Client: The target is Avd, a bacterial diversity-generating retroelement protein: MAESPIFVKTYDLLQWLVPRTLKFPREHRFVLATRIQTRAFDLQRALLFAAKASSARDTAQALQRADVELAELRLNLRLALDLTVLDARGYAHVARLTDEVGKLLGGWQRTLAH

The starting design is a 75-residue minibinder: GRKEVLKIIASILEEKVKKDPNYAAALKIIRKIVSDDEDDDEEARKIAASMTEEQFDIYIDALKQYAKLLKEANQ

Structure prediction before any mutation:
């Protein structure tokens, strides 16, 4: 469990992203930074629920929740780019991190679609 | 500067609050940003954490207008 690739990649995402949001300009610290942080932690929590679920149905439900959180995180990160809070290099980097989580998430969901 | 543009945004929001109380959260946060008192930051975080999606959209639209006006002021 501790070495599962999706949890490793989600931790890598959080470890890069959270400190970056703490350094946002003040006008973006209270709303945008907070929403990015919340989506990122809720993504991680949803994946933990999926890993702890006792049935394939509950696992699939938790993974669908994680998929929504990831989508909302991506929207908020694009907004950070559009508002010039993230530069193009930072956005490209975090986009790669979210894509890695998304690929692993989709793979997990596919195992349940049987 | 940035504070002058933020004060313009606050003035726009003050008029909108008269018709729609959903603008009040954005106004409160913008006023606290204009303030240099960091003790106000805790209340701004509390307001932000309780925002509905409509209130979030209002705040983001205000910041988009802020960015546009700031760009025009720096011409």
């Amino acid at each position: 469990m501790a070495e599962s690739p999706i949890f490793v990649k989600t931790y890598d995402l959080l470890q890069w992203l959270v400190p970056r949001t703490l350094k946002f300009p003040r006008e973006h610290r209270f709303v945008l930074a907070t929403r990015i942080q919340t989506r990122a932690f809720d993504l991680q929590r949803a994946l933990l629920f999926a890993a702890k679920a006792s049935s394939a149905r509950d696992t699939a439900q938790a993974l669908q929740r994680a998929d929504v959180e990831l989508a909302e995180l991506r929207l908020n990160l694009r907004l950070a780019l559009d508002l010039t809070v993230l530069d193009a290099r930072g956005y490209a980097h975090v986009a790669r991190l979210t894509d890695e989580v998304g690929k692993l998430l989709g793979g997990w969901q596919r195992t349940l679609a049987h | 500067g940035r504070k002058e543009v933020l004060k313009i945004i606050a003035s726009i929001l003050e008029e909108k609050v008269k018709k729609d109380p959903n603008y009040a959260a954005a106004l409160k946060i913008i006023r606290k940003i204009v303030s240099d008192d960091e003790d106000d930051d805790e209340e701004a975080r509390k307001i932000a954490a309780s925002m509905t999606e409509e209130q979030f959209d209002i705040y983001i639209d205000a910041l988009k207008q802020y960015a546009k006006l700031l760009k025009e002021a720096n011409q």

Where do they meet?

Consultant: The binder covers a target loop containing Arg26, Glu27 and His28, the adjoining helix with Phe30, Val31 and Arg35, and a helical patch at Leu79 and Leu83. All structures and outcomes here are computed, so they are plausible but unverified by measurement. Each candidate is compared with the reference, the best design so far.

Client: Binder Asp41, in helix 3, forms a salt bridge with target Arg26 and touches Phe30. Would D41H be expected to raise or lower binding?

Consultant: Lower it, most likely. No reliable bound arrangement emerges, perhaps because the mostly neutral histidine cannot replace the charge pairing.

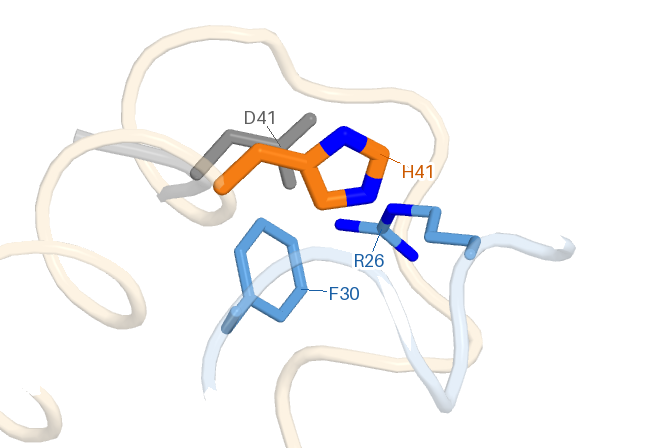
D41H overlaid on the earlier design's pose, with the old side chain gray, the new one orange, and target Arg26 and Phe30 blue. Only one of the repeated predictions is pictured each time, with dashes for its possible hydrogen bonds; some don't hold up in repeat predictions, and the text doesn't count them.

Client: Binder Tyr59, in helix 4, hydrogen-bonds to the backbone of target Glu27 and rests against Val31. True or false: Y59L is predicted to bind less tightly than the reference.

Consultant: True, far less tightly. The binder's placement becomes uncertain. Leucine lacks both the hydroxyl and the ring's reach, and either loss could matter.

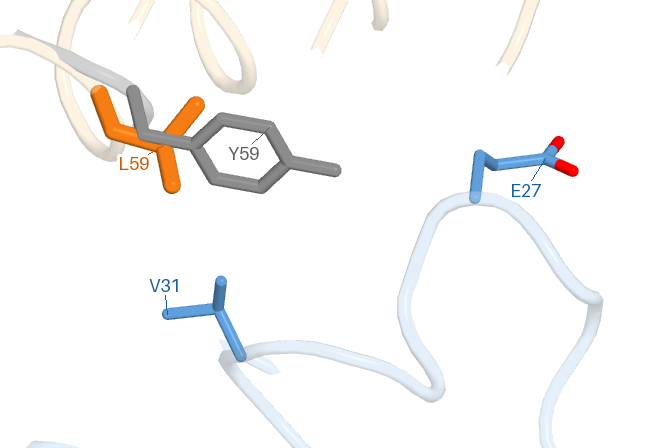
Y59L beside target Glu27 and Val31.

Client: Back to binder Asp41, against target Arg26 and Phe30. What is the predicted impact of D41Q?

Consultant: Predicted binding strength decreases, and no dependable complex appears. Glutamine can hydrogen-bond but is uncharged, so this and histidine both suggest a need for aspartate's charge or compact shape.

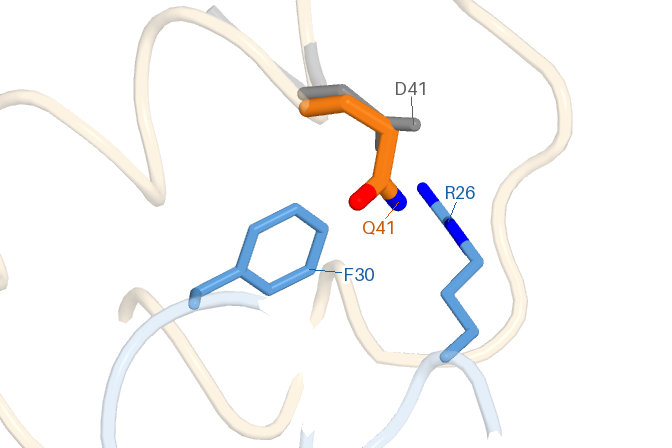
D41Q overlaid on the earlier design's pose, with target Arg26 and Phe30.

Client: Binder Ala48, in helix 3, sits against target Phe30 and Val31. Should we expect A48F to raise or lower binding?

Consultant: Lower it, by prediction. The candidate has no clear docking position, possibly because the ring crowds a space suited to a methyl group.

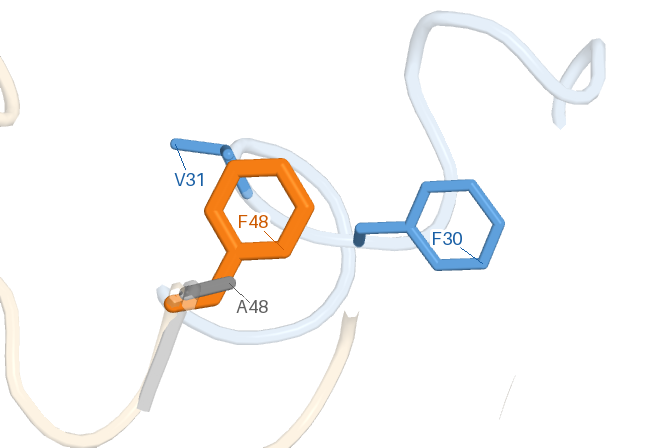
A48F overlaid on the earlier design's pose, with target Phe30 and Val31.

Client: Binder Gln65, in helix 4, makes no consistent target contact. True or false: Q65E weakens predicted binding.

Consultant: False; computed binding is roughly equal, so the reference stays. Glutamate also makes no lasting contact, which probably leaves its charge with little to influence.

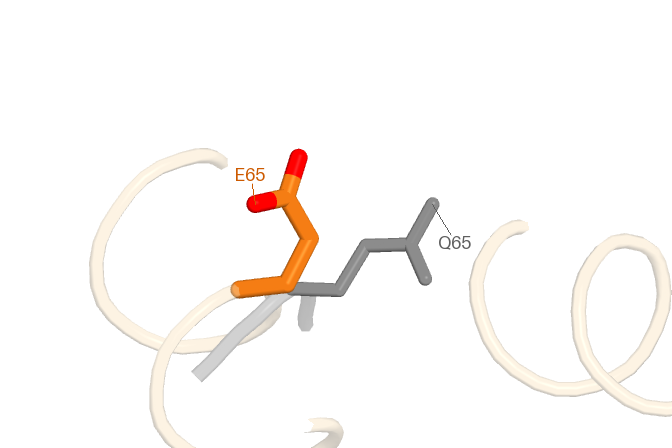
Q65E, with no target residue near enough to draw.

Client: Binder Ser35, in helix 2, also lacks a regular partner on the target. How does S35D affect modelled binding?

Consultant: Modelled strength is essentially unaffected, and serine stays. The aspartate finds no partner either. Elsewhere, binder Asp37 gains a backbone hydrogen bond with target Arg26 while binder Ile33 loses contact with target Phe30, changes that may offset each other.

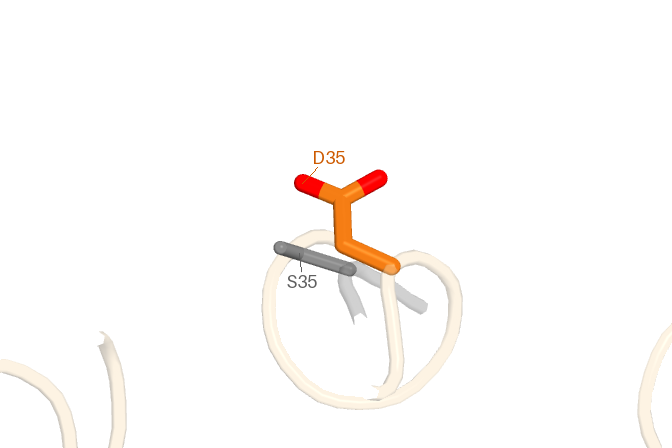
S35D, with no target residue close enough to show.

Client: Binder Ile29, in helix 2, only grazes target Phe30 and Val31. Would I29W be expected to raise or lower binding?

Consultant: Lower it, most likely. The prediction settles on no convincing complex. Tryptophan may be too bulky for the gap.

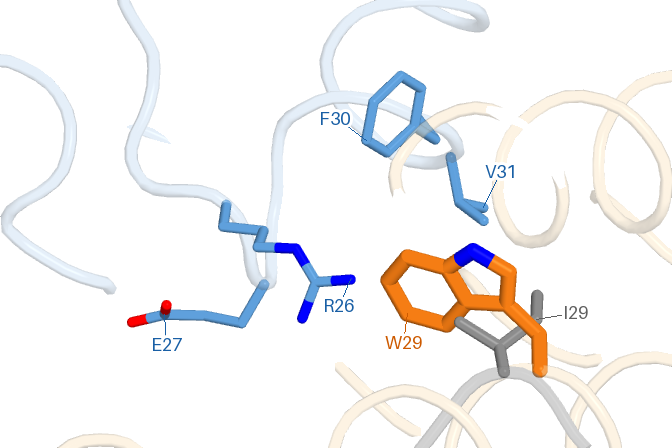
I29W among target Arg26, Glu27, Phe30 and Val31.

Client: Binder Ala48 again, next to target Phe30 and Val31. True or false: A48V is predicted to bind less tightly.

Consultant: True, by a large margin, and its bound position is unresolved. Together with phenylalanine, this suggests little room here. Valine's branching near the backbone also tends to suit helices poorly.

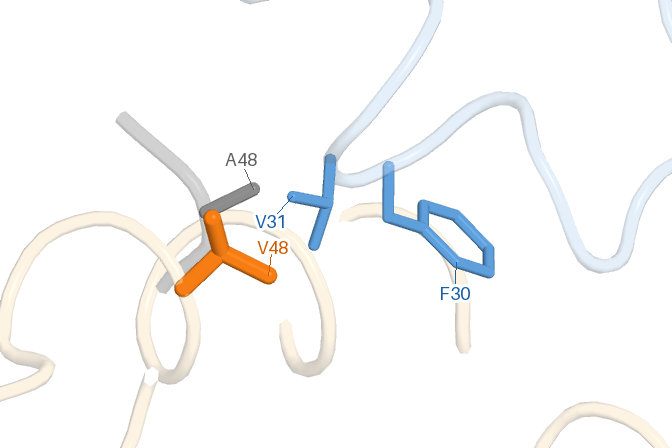
A48V beside target Phe30 and Val31.

Client: Binder Arg45, in helix 3, lies against target Phe30. What is the predicted impact of R45Y?

Consultant: Predicted binding strength increases, and this becomes the reference. Tyrosine keeps the contact with target Phe30, and binder Ile29 now settles against that ring too. An aromatic neighbor probably encloses it better than a flexible, charged arginine.

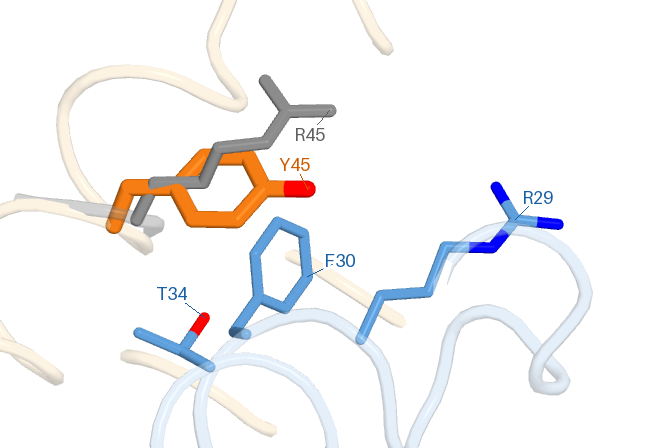
R45Y with target Arg29, Phe30 and Thr34.

Client: Binder Lys64, in helix 4, leans on target Leu83. Should K64I raise or lower computed binding?

Consultant: Lower it, most likely. Isoleucine scarcely reaches that leucine. Although it is more hydrophobic, lysine's longer chain seems to span the distance better.

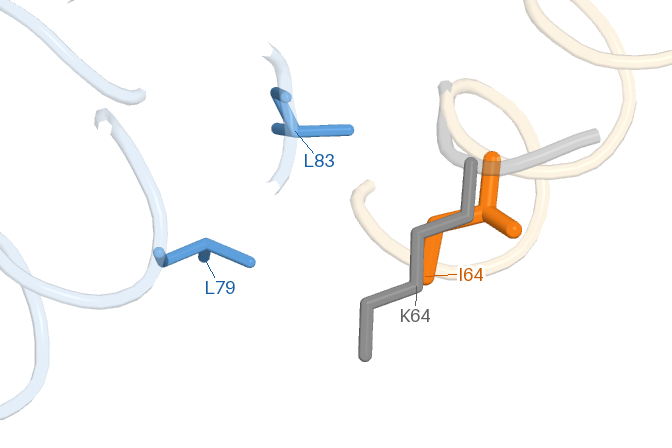
K64I near target Leu79 and Leu83.

Client: Binder Ile33, in helix 2, touches target Glu27 and Phe30 and makes a backbone hydrogen bond with Arg26. True or false: I33V weakens predicted binding.

Consultant: False; it is predicted to bind more tightly, and joins R45Y in the reference. Valine still touches target Glu27 and Phe30, though the hydrogen bond is lost. A smaller side chain may fit more easily, but the contacts alone don't explain the gain.

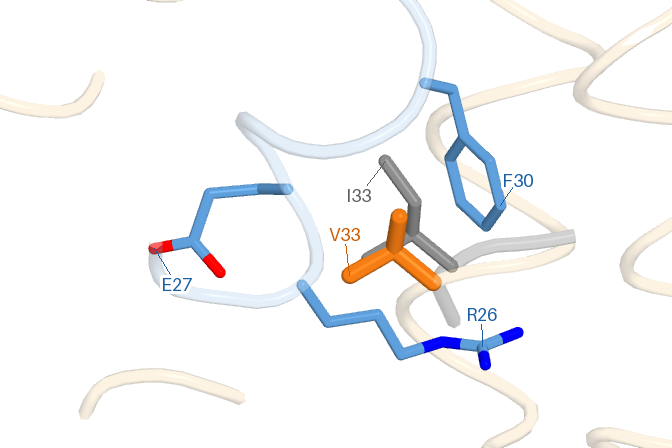
I33V with target Arg26, Glu27 and Phe30.

Client: What impact is predicted for A48G, which removes the binder methyl group facing target Phe30 and Val31?

Consultant: Expected binding strength is about the same, so alanine stays. Glycine only brushes those residues. The position apparently tolerates shrinking much better than growing.

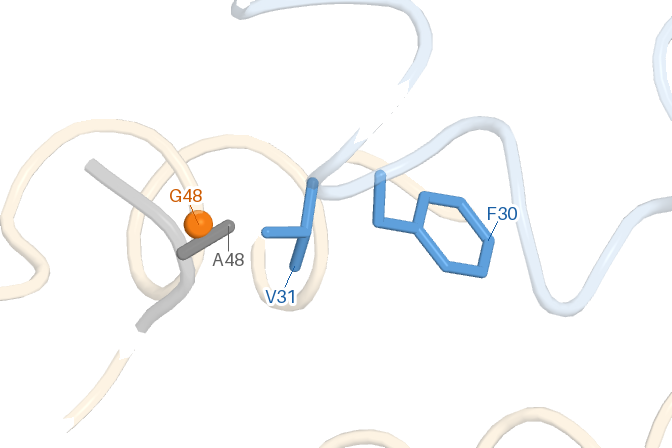
A48G beside target Phe30 and Val31.

Client: Binder Leu63, in helix 4, now contacts target Glu27 and His28. Would L63M be expected to raise or lower binding?

Consultant: Raise it, most likely, and the edit enters the reference. Methionine keeps those contacts and reaches target Leu83, while binder Arg2 gains contact with target Pro25. The longer, flexible side chain plausibly bridges the target's loop and leucine patch.

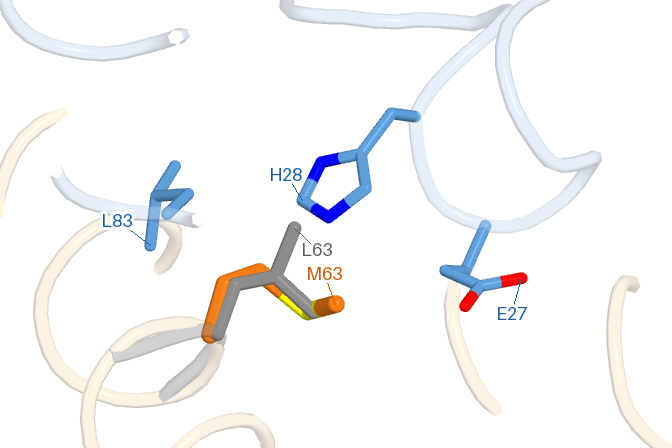
L63M with target Glu27, His28 and Leu83.

Client: Binder Asp36, in a loop, only skims target Arg26. True or false: D36L is predicted to bind less tightly.

Consultant: True, much less tightly, with no trustworthy placement on the target. So faint a contact hardly explains that. Aspartate may support the loop's shape or provide useful negative charge near the arginine.

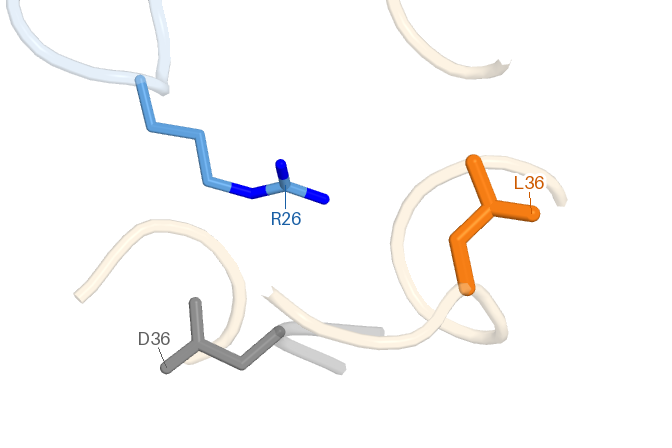
D36L overlaid on the earlier design's pose, with target Arg26.

Client: Binder Met51, in the loop after helix 3, touches target Val31. How does M51I affect computed binding?

Consultant: Computed strength hardly changes, and methionine stays. Isoleucine makes only glancing contact with that valine, suggesting that close packing here is dispensable.

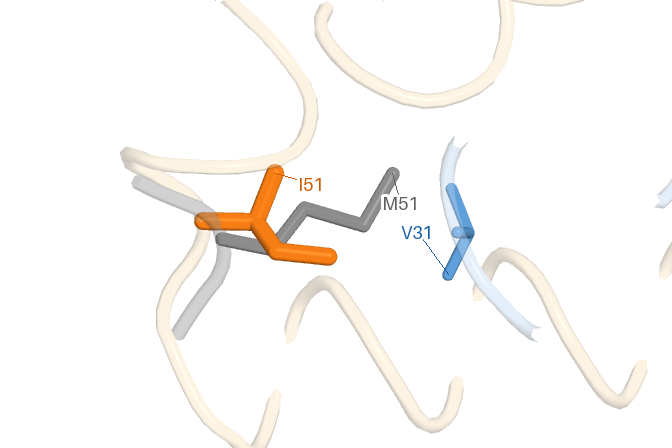
M51I beside target Val31.

Client: Binder Ala44, in helix 3, meets target Phe30. Would A44M be expected to raise or lower binding?

Consultant: Neither; predicted binding is about level, so alanine stays. Methionine still meets target Phe30, while binder Ile29 shifts from that ring to target Val31. Binder Arg2 loses target Pro25, and binder Lys32 loses its backbone hydrogen bond with target Arg26. The interface seems to absorb the bulk without net benefit.

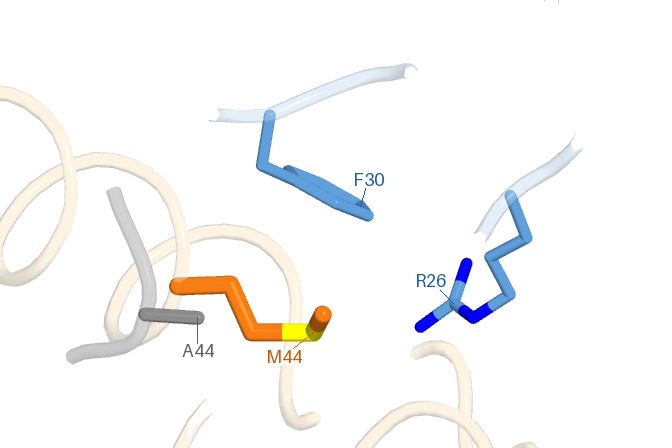
A44M with target Arg26 and Phe30.

Client: Which design comes out best overall?

Consultant: The one carrying I33V/R45Y/L63M, predicted to bind far better than the start, with a confidently modelled interface: GRKEVLKIIASILEEKVKKDPNYAAALKIIRKVVSDDEDDDEEAYKIAASMTEEQFDIYIDAMKQYAKLLKEANQ

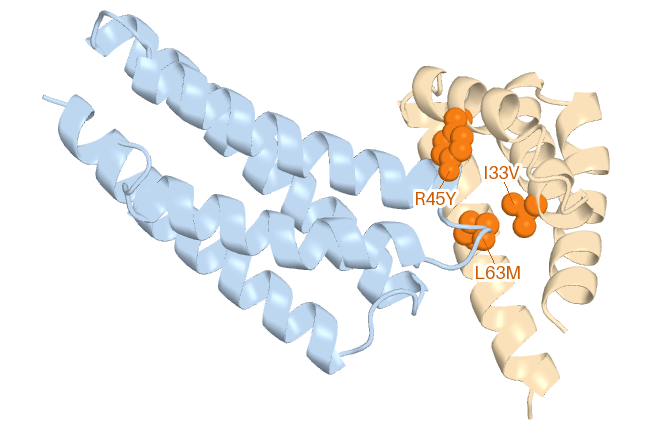
The final complex, with the target pale blue, the binder pale orange and the I33V/R45Y/L63M side chains as orange spheres.

Client: So what does this target want from a binder?

Consultant: The predictions favor a snug, largely nonpolar surround for target Phe30 and Val31. On the binder, that means aromatic Tyr45, which also touches target Thr34, moderately sized Ile29 and Val33, and alanine or glycine at 48. Binder positions 44 and 51 appear more forgiving.

Around the target loop, they favor polar partners. Binder Asp41 and Glu38 pair with target Arg26, while binder Arg2, Tyr59 and Tyr66 engage target Glu27. Long, flexible side chains at binder 63 and 64 reach target Leu83. Binder Glu53 pairs with target Arg35, and binder Phe56 and Ile60 cover target Leu79, though no candidate tests these three positions.

The predictions argue against adding bulk at binder 29 or 48, giving up aspartate at 36 or 41, or putting shorter, branched hydrophobic residues in place of Tyr59 or Lys64.